Editing a nanobody against RNA 2'-phosphotransferase

The target is RNA 2'-phosphotransferase from unclassified Chloroflexota.

Target sequence: MENHETAQENTGLSPRLVKLSKFLSLLLYHRSARFPIPLDEEDYANLDQVLRILKGLPNFRWAGRGDVETVVNTQGRRRFEIDNEGIRIRALRGHETPDATED

Starting nanobody, numbered sequentially along the chain: QVQLVESGGGSVQAGGSLRLSCAASGYTFDINTMGWFRQAPGKEREGVAALDDSLDSTYYADSVKGRFTVSLDNAKNTVYLQMNSLKPEDTALYYCAAVRAFINDPLSPGNYDYWGQGTQVTVSA

Here is the predicted structure of the unmutated complex.
């Protein structure tokens, strides 16, 4: 009961899954030099490599494949896509804003 | 688009304390790294303190370590700089800055996209 308000705050995700979603956006869309991850010609990263990065970070060591899948599948505005084979993940470009000034 | 508004500046005697606030508004979802910078007359802007929200990491210039503390209130989208044991050398215009990225040098002003207007801190001997 006490957690439903937190989940509603972020389109059905718990607070730690909201932080995971933010981290994935920073990693896959903004592509910081701190965590360089190769993207292929379709803008996909290898999902196992993403999971290995998460396992190396104290704040995200809890996060597994199922948690990432929940983030991808639960959001009211889609931010990510996992390919049909379950091997690759990418950020979706249209989620960032309709206003170009934020890019 | 993100707007940053600093507050909490003022005048204080050496040894005193001040707490600066920086309220963020607009599209703040993926703002990750936030920093405090200062510029004294005739000097270059320098990094004071910074925070990476995702990694729970904080960074401080050597001149302020042990005296200043940066923190974040996510519910209010507000970053704070608690300044204790203030010295006349801390006198400057203090700026809040933010960026949607992990950055390797959080105390470098060149890595930040969004800036506030600044709040003046004056420390009397």
């Amino acid at each position: 009961m006490e957690n439903h308000e937190t989940a509603q705050e972020n389109t059905g995700l718990s607070p730690r899954l909201v932080k995971l979603s933010k981290f994935l956006s920073l990693l896959l869309y903004h592509r910081s030099a701190r965590f360089p991850i190769p993207l292929d010609e379709e803008d996909y990263a290898n999902l196992d490599q993403v999971l290995r990065i998460l396992k190396g970070l104290p704040n995200f060591r809890w996060a597994g494949r199922g948690d990432v899948e929940t983030v991808v599948n639960t959001q009211g505005r889609r931010r990510f896509e996992i390919d049909n084979e379950g091997i690759r993940i990418r950020a979706l470009r249209g989620h960032e804003t309709p206003d170009a000034t934020e890019d | 688009q993100v707007q940053l508004v600093e507050s909490g500046g003022g005048s204080v005697q050496a040894g005193g304390s001040l707490r600066l606030s920086c309220a963020a508004s607009g599209y703040t979802f993926d703002i990750n790294t936030m920093g405090w910078f200062r510029q004294a007359p005739g000097k270059e802007r320098e990094g004071v303190a910074a925070l990476d929200d995702s990694l729970d990491s904080t960074y401080y210039a050597d001149s302020v370590k042990g005296r200043f503390t940066v923190s974040l209130d996510n519910a209010k989208n507000t970053v704070y700089l608690q300044m204790n044991s203030l010295k006349p050398e801390d006198t400057a215009l203090y700026y809040c800055a933010a960026v949607r990225a992990f950055i390797n040098d959080p105390l470098s002003p060149g890595n930040y996209d969004y800036w506030g207007q600044g709040t003046q801190v004056t420390v009397s001997a």

The structures and binding changes described here are computational predictions, not experimental observations.

1. Phe102Trp edits a binder CDR3 residue whose ring rests against the target's Phe23, Leu26, Ser32, Arg34 and Phe35. The mutant scores far below the starting design, which remains the best design so far. No reliable binding pose emerges. The larger indole probably fits this mostly hydrophobic pocket poorly.

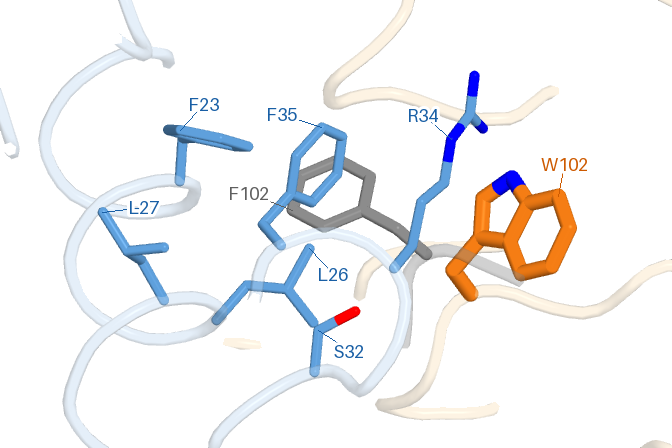
Phe102Trp, with the old side chain in gray, the new one in orange, and target residues including Phe23, Leu26 and Phe35 in blue. Throughout, dashed lines are the polar contacts of just the one model drawn; only those that persist from model to model count as bonds in the text.

2. Asp56Ser + Asn104Tyr changes a CDR2 aspartate that hydrogen-bonds to target Asn59 and a CDR3 asparagine that grazes target Arg34. The pair is predicted to weaken binding greatly and is dropped. The nanobody cannot be placed with confidence. A lost hydrogen bond or the added bulk could be responsible, but the edits cannot be judged separately.

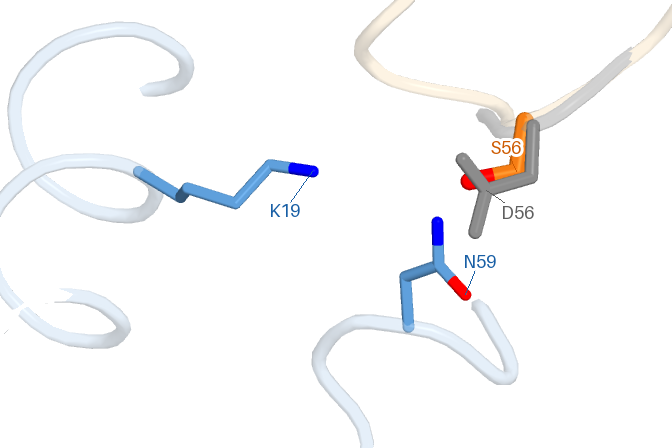
Asp56Ser near target Lys19 and Asn59, with the mutant overlaid on the earlier pose.

3. Tyr27Leu replaces a CDR1 ring that lies against target Thr97. This mutant underperforms the starting design in silico. Its pose is uncertain, but a branched side chain may be a poor substitute for tyrosine's flat face against this target loop.

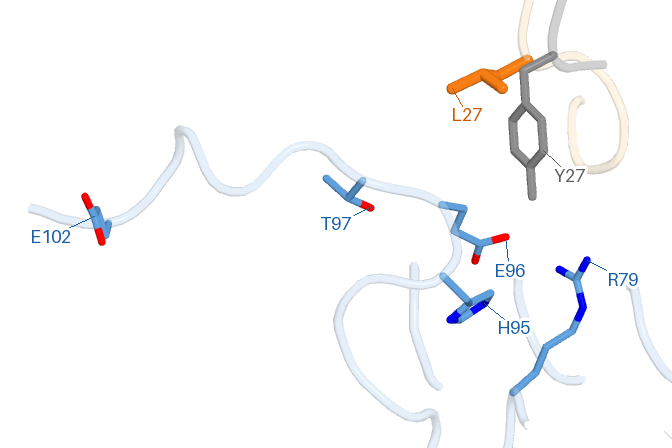
Tyr27Leu with target residues including Arg79, Glu96 and Thr97.

4. Ile103Phe alters a CDR3 residue that only brushes target Arg34. The mutant scores far below the starting design and has no dependable pose. So slight a contact does not explain the loss; perhaps the beta-branched isoleucine helps shape CDR3.

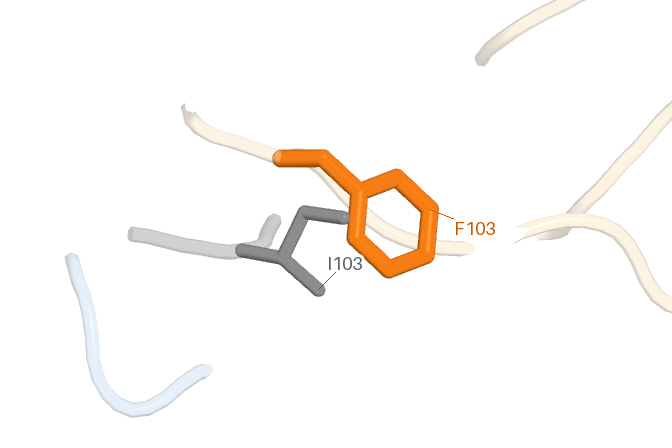
Ile103Phe, with no target residue close enough to be drawn.

5. Ile31Ala + Tyr114Arg changes a CDR1 residue whose backbone hydrogen-bonds to target Lys22 and a CDR3 residue in marginal contact with target Glu102. Predicted binding weakens sharply, so the starting design stays. The model settles on no convincing complex. Either large side chain might support the binder's own loops, though neither edit is isolated here.

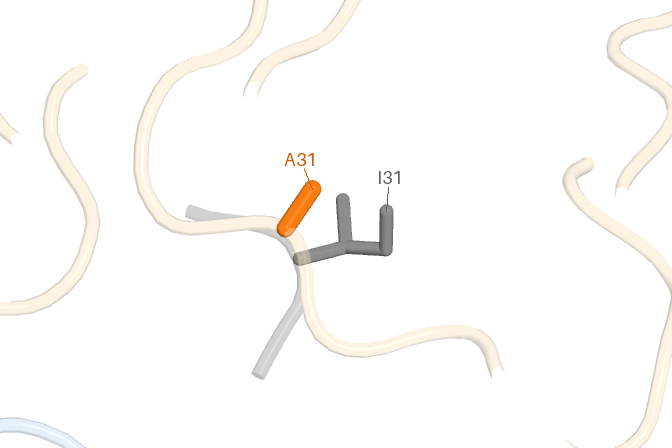
Ile31Ala, with no target residue within drawing range.

6. Ser54Ile edits a CDR2 residue whose backbone hydrogen-bonds to target Asn59. The mutant outperforms the starting design in silico and becomes the best design so far. Ile54 keeps that bond and adds packing against target Lys22, Phe23, Leu26 and Phe60. Covering this nonpolar patch, which serine is too small and polar to exploit, probably explains the gain. The pose also shifts: binder Asp30 now hydrogen-bonds to target Ser25, and the backbones of binder Asp53 and Leu55 bond to target Lys19 and Asn59, respectively. Binder Ile31 loses its bond to target Lys22.

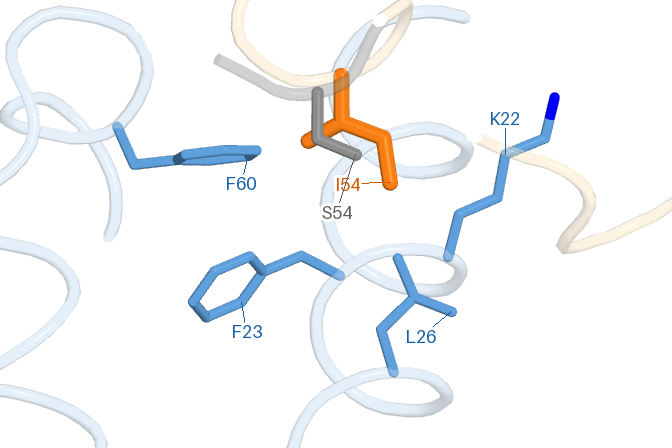
Ser54Ile with target Lys22, Phe23, Leu26 and Phe60.

7. Phe102Leu, made on the Ile54 design, replaces the ring that contacts target Phe23, Leu26, Arg34 and Phe35, at a position whose backbone bonds to target Ser32. It scores far below the best design so far and is set aside. There is no trustworthy pose to inspect. In this background, leucine may fill the pocket too loosely.

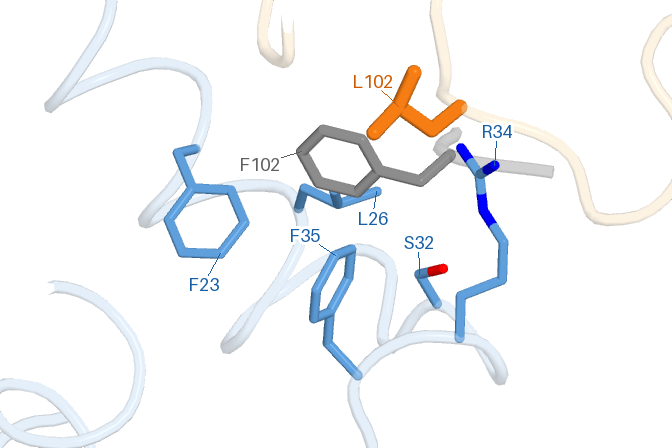
Phe102Leu with target Phe23, Leu26, Ser32, Arg34 and Phe35.

8. Arg100Lys keeps the positive charge of a CDR3 residue that leans on target His30. The edit is predicted to weaken binding relative to the Ile54 design. Lys100 still touches His30 and gains a salt bridge to target Asp99, but the pose moves, and binder Asp53 and Leu55 lose their backbone bonds to the target. Those losses may outweigh the gains, since an exposed salt bridge often contributes little.

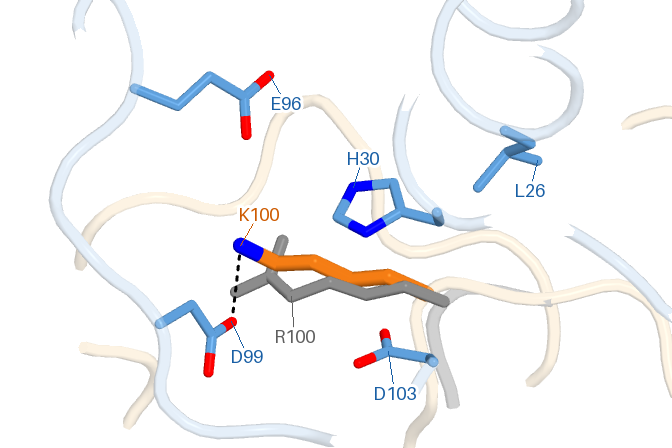
Arg100Lys with target residues including His30, Glu96 and Asp99.

9. Phe29Gln + Ile54Val changes a CDR1 ring lying against target Ser21, Lys22 and Arg79, and shortens the CDR2 side chain covering target Lys22, Phe23, Leu26 and Phe60. The mutant scores above the best design so far, and both edits are carried forward. Gln29 only skims the target, while Val54 retains the hydrophobic contacts and the backbone bond to target Asn59. In the shifted pose, binder Asp30 forms a salt bridge with target Arg79, and binder Ile31 and Asn32 regain contact with target Lys22, although binder Leu55 loses its backbone bond. CDR1 may now sit more comfortably, but neither edit can take the credit alone.

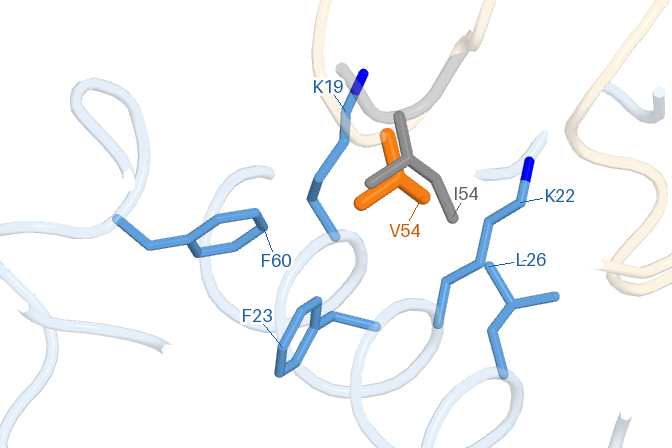
Ile54Val with target Lys19, Lys22, Phe23, Leu26 and Phe60.

10. Phe102Leu is now made on the Gln29, Val54 design, where the ring contacts target Phe23, Leu26, Ser32 and Phe35 and the backbone pairs with that of target Arg31. The edit is predicted to strengthen binding, giving a new best design so far. Leu102 keeps those contacts and adds backbone-to-backbone hydrogen bonds with target Ala33 and Arg34, while binder Asn104 bonds to the Ala33 backbone. The smaller side chain plausibly lets CDR3 lie closer to this target loop once the pose has shifted. Compare mutant 7: the same edit can have opposite effects in different backgrounds.

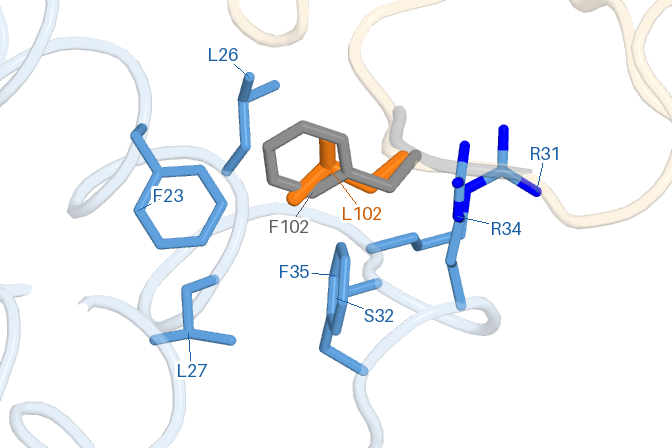
Phe102Leu with target residues including Phe23, Leu26, Arg31 and Phe35.

11. Asp30Tyr replaces a CDR1 aspartate that touches and hydrogen-bonds to target His30 and pairs with target Arg79, but also lies near the like-charged target Glu96. The mutant greatly underperforms the best design so far in silico, and its placement is unreliable. Losing the polar partners and adding a bulky ring probably cost more than relieving the repulsion saves.

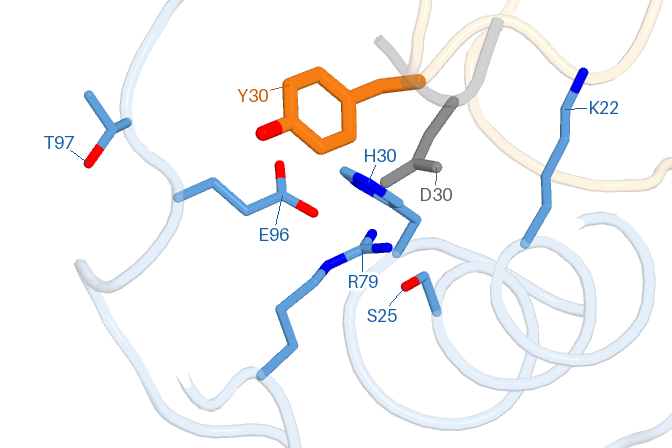
Asp30Tyr overlaid on the earlier pose, with target residues including His30, Arg79 and Glu96.

12. Ile31Asp puts a charge at the CDR1 position whose backbone bonds to target Lys22. It scores far below the best design so far. The backbone bond survives, but no salt bridge forms with the lysine. Binder Gln29 gains a backbone bond to that lysine, and binder Tyr27 leaves target Pro98. These modest changes hardly explain the loss; isoleucine may be needed to support CDR1 itself.

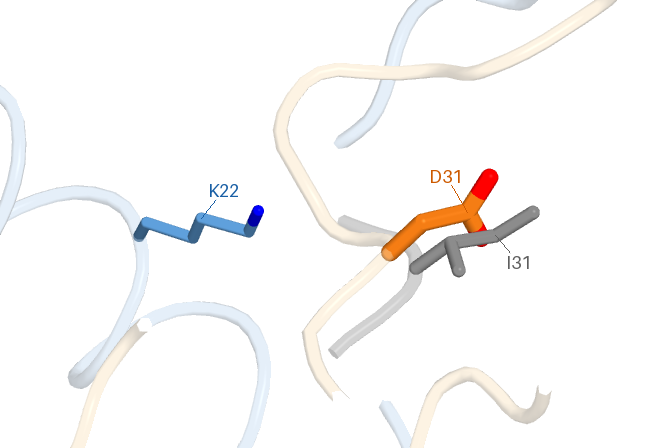
Ile31Asp beside target Lys22.

13. Asp30Gly + Asn32Ser trims the binder aspartate that engages target His30 and Arg79 and the CDR1 asparagine that rests on target Lys22 and Leu26. Predicted binding weakens, and the pair is not kept. Gly30 lacks the hydrogen bond and salt bridge, and binder Ser32 retains only the Leu26 contact. As the pose moves, binder Asp53 loses its salt bridge to target Lys22, while binder Asp56 gains one to target Lys19. Reduced CDR1 contact is a likely cause, with each edit's share unknown.

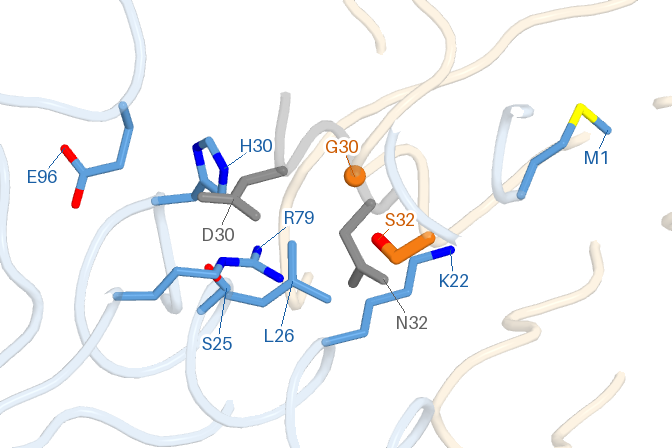
Asp30Gly + Asn32Ser with target residues including Lys22, Leu26, His30 and Arg79.

14. Ile103Tyr revisits the CDR3 position at the fringe of target Arg34. The mutant scores far below the best design so far and yields no credible pose. As with phenylalanine, the contacts offer no explanation, though an aromatic ring here could disturb the loop that presents binder residue 102.

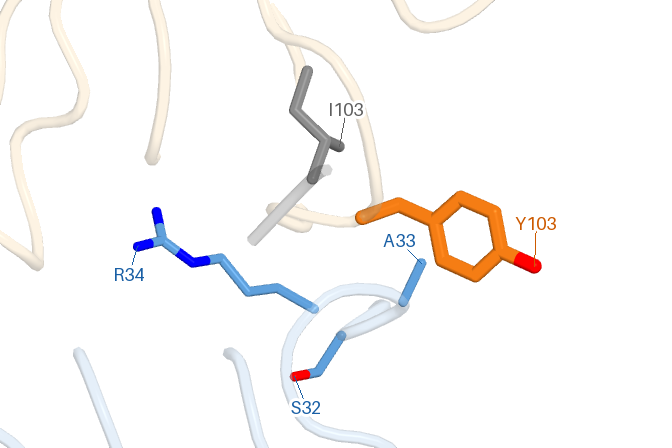
Ile103Tyr overlaid on the earlier pose, near target Ser32, Ala33 and Arg34.

15. Asn32Tyr enlarges the CDR1 residue sitting against target Lys22 and Leu26. It is predicted to weaken binding substantially and is discarded. Tyr32 hydrogen-bonds to the backbones of both residues and reaches target His30, yet the pose shifts. Binder Val54 loses target Leu26, binder Arg100 loses target His30, and the salt bridge to target Lys19 passes from binder Asp53 to Asp56. The ring seems to make its contacts at its neighbors' expense.

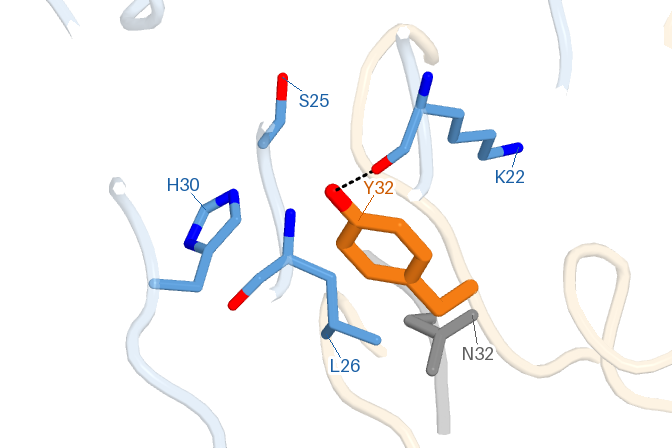
Asn32Tyr with target Lys22, Ser25, Leu26 and His30.

16. Gly26Ser + Ile103Val changes a CDR1 glycine with no lasting target contact and the CDR3 isoleucine that grazes target Arg34. In silico, the mutant underperforms the best design so far by a wide margin. Neither new residue adds a contact, while binder Asn32 slips off target Lys22 and binder Leu102 loses its backbone bond to target Ala33. Either edit could be acting indirectly through loop shape.

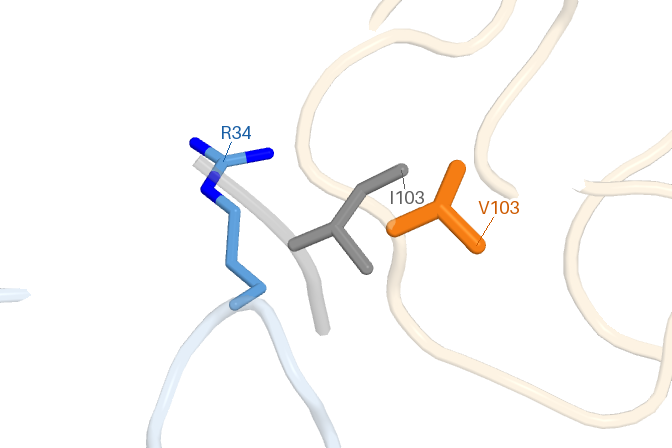
Ile103Val beside target Arg34.

17. Ala101Asp adds a carboxylate to a small CDR3 residue nestled against target Arg31. The result scores far below the best design so far. Asp101 touches and hydrogen-bonds to target Ser32 instead of pairing with the arginine. The pose changes, costing binder Ile31 and Asn32 their contacts with target Lys22, and binder Val54 its contact with target Leu26. There may be too little room here for a larger, charged group.

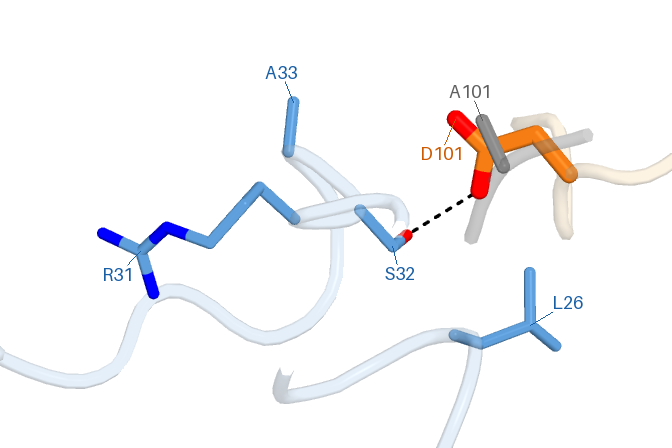
Ala101Asp with target Leu26, Arg31, Ser32 and Ala33.

18. Tyr27Trp enlarges the CDR1 ring that now rests on target Pro98. Predicted binding is much weaker than for the best design so far. Trp27 finds no stable target contact, binder Asp30 loses its salt bridge to target Arg79, and binder Arg100 leaves target His30. A new salt bridge between binder Asp56 and target Lys19 apparently cannot compensate. Together with the leucine result, this suggests that tyrosine's particular size and shape suit the site.

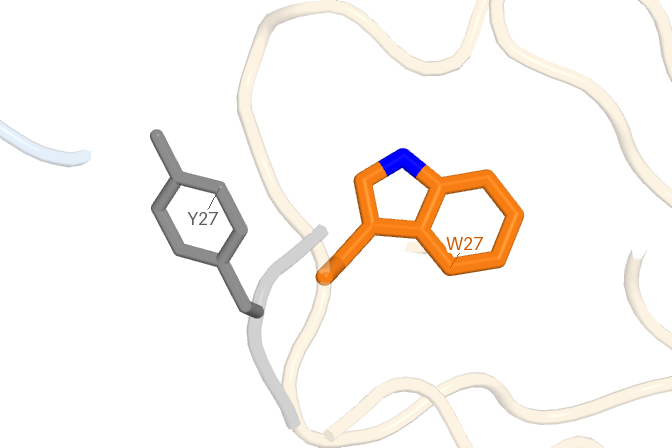
Tyr27Trp, with the old binder overlaid on the new pose and no target residue near enough to be drawn.

The best design overall is mutant 10, which differs from the start by Phe29Gln + Ser54Val + Phe102Leu. It scores far above the starting design, and its interface is predicted with confidence.

Final sequence: QVQLVESGGGSVQAGGSLRLSCAASGYTQDINTMGWFRQAPGKEREGVAALDDVLDSTYYADSVKGRFTVSLDNAKNTVYLQMNSLKPEDTALYYCAAVRALINDPLSPGNYDYWGQGTQVTVSA

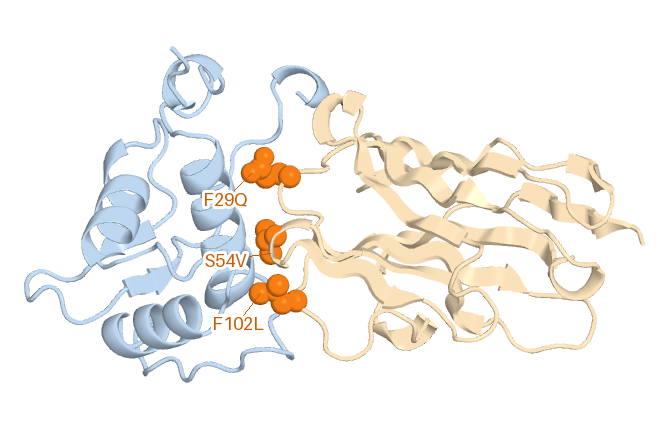
The whole final complex, with the target in pale blue, the binder in pale orange and the side chains that differ from the start as orange spheres.

The predictions favor a binder that covers the target's hydrophobic surface with moderately sized aliphatic side chains. Binder Val54 and Leu102 share target Phe23 and Leu26, with Val54 also reaching target Phe60, while binder Leu55 covers target Phe35 and Leu57. Leu102 also pairs its backbone with the target loop from Arg31 to Arg34, but it is favored over phenylalanine only with Gln29 and Val54 in place.

Around this core, the favored design meets the target's positive charges with aspartates: binder Asp53 pairs with target Lys19 and Lys22, binder Asp30 with target Arg79, and binder Asp113 with target Arg31. Binder Tyr59 and Asn104 add hydrogen bonds to target Arg34 and Ala33, respectively. The predictions also favor keeping the binder's Tyr27, Asn32, Arg100 and small Ala101, along with Ile31 and Ile103, whose side chains contribute little direct contact.

They argue against tryptophan at binder positions 27 and 102, aromatic rings at 30, 32 and 103, and aspartate at 31 or 101, even with a positive target residue nearby. An added contact is seldom favored when it displaces those already made.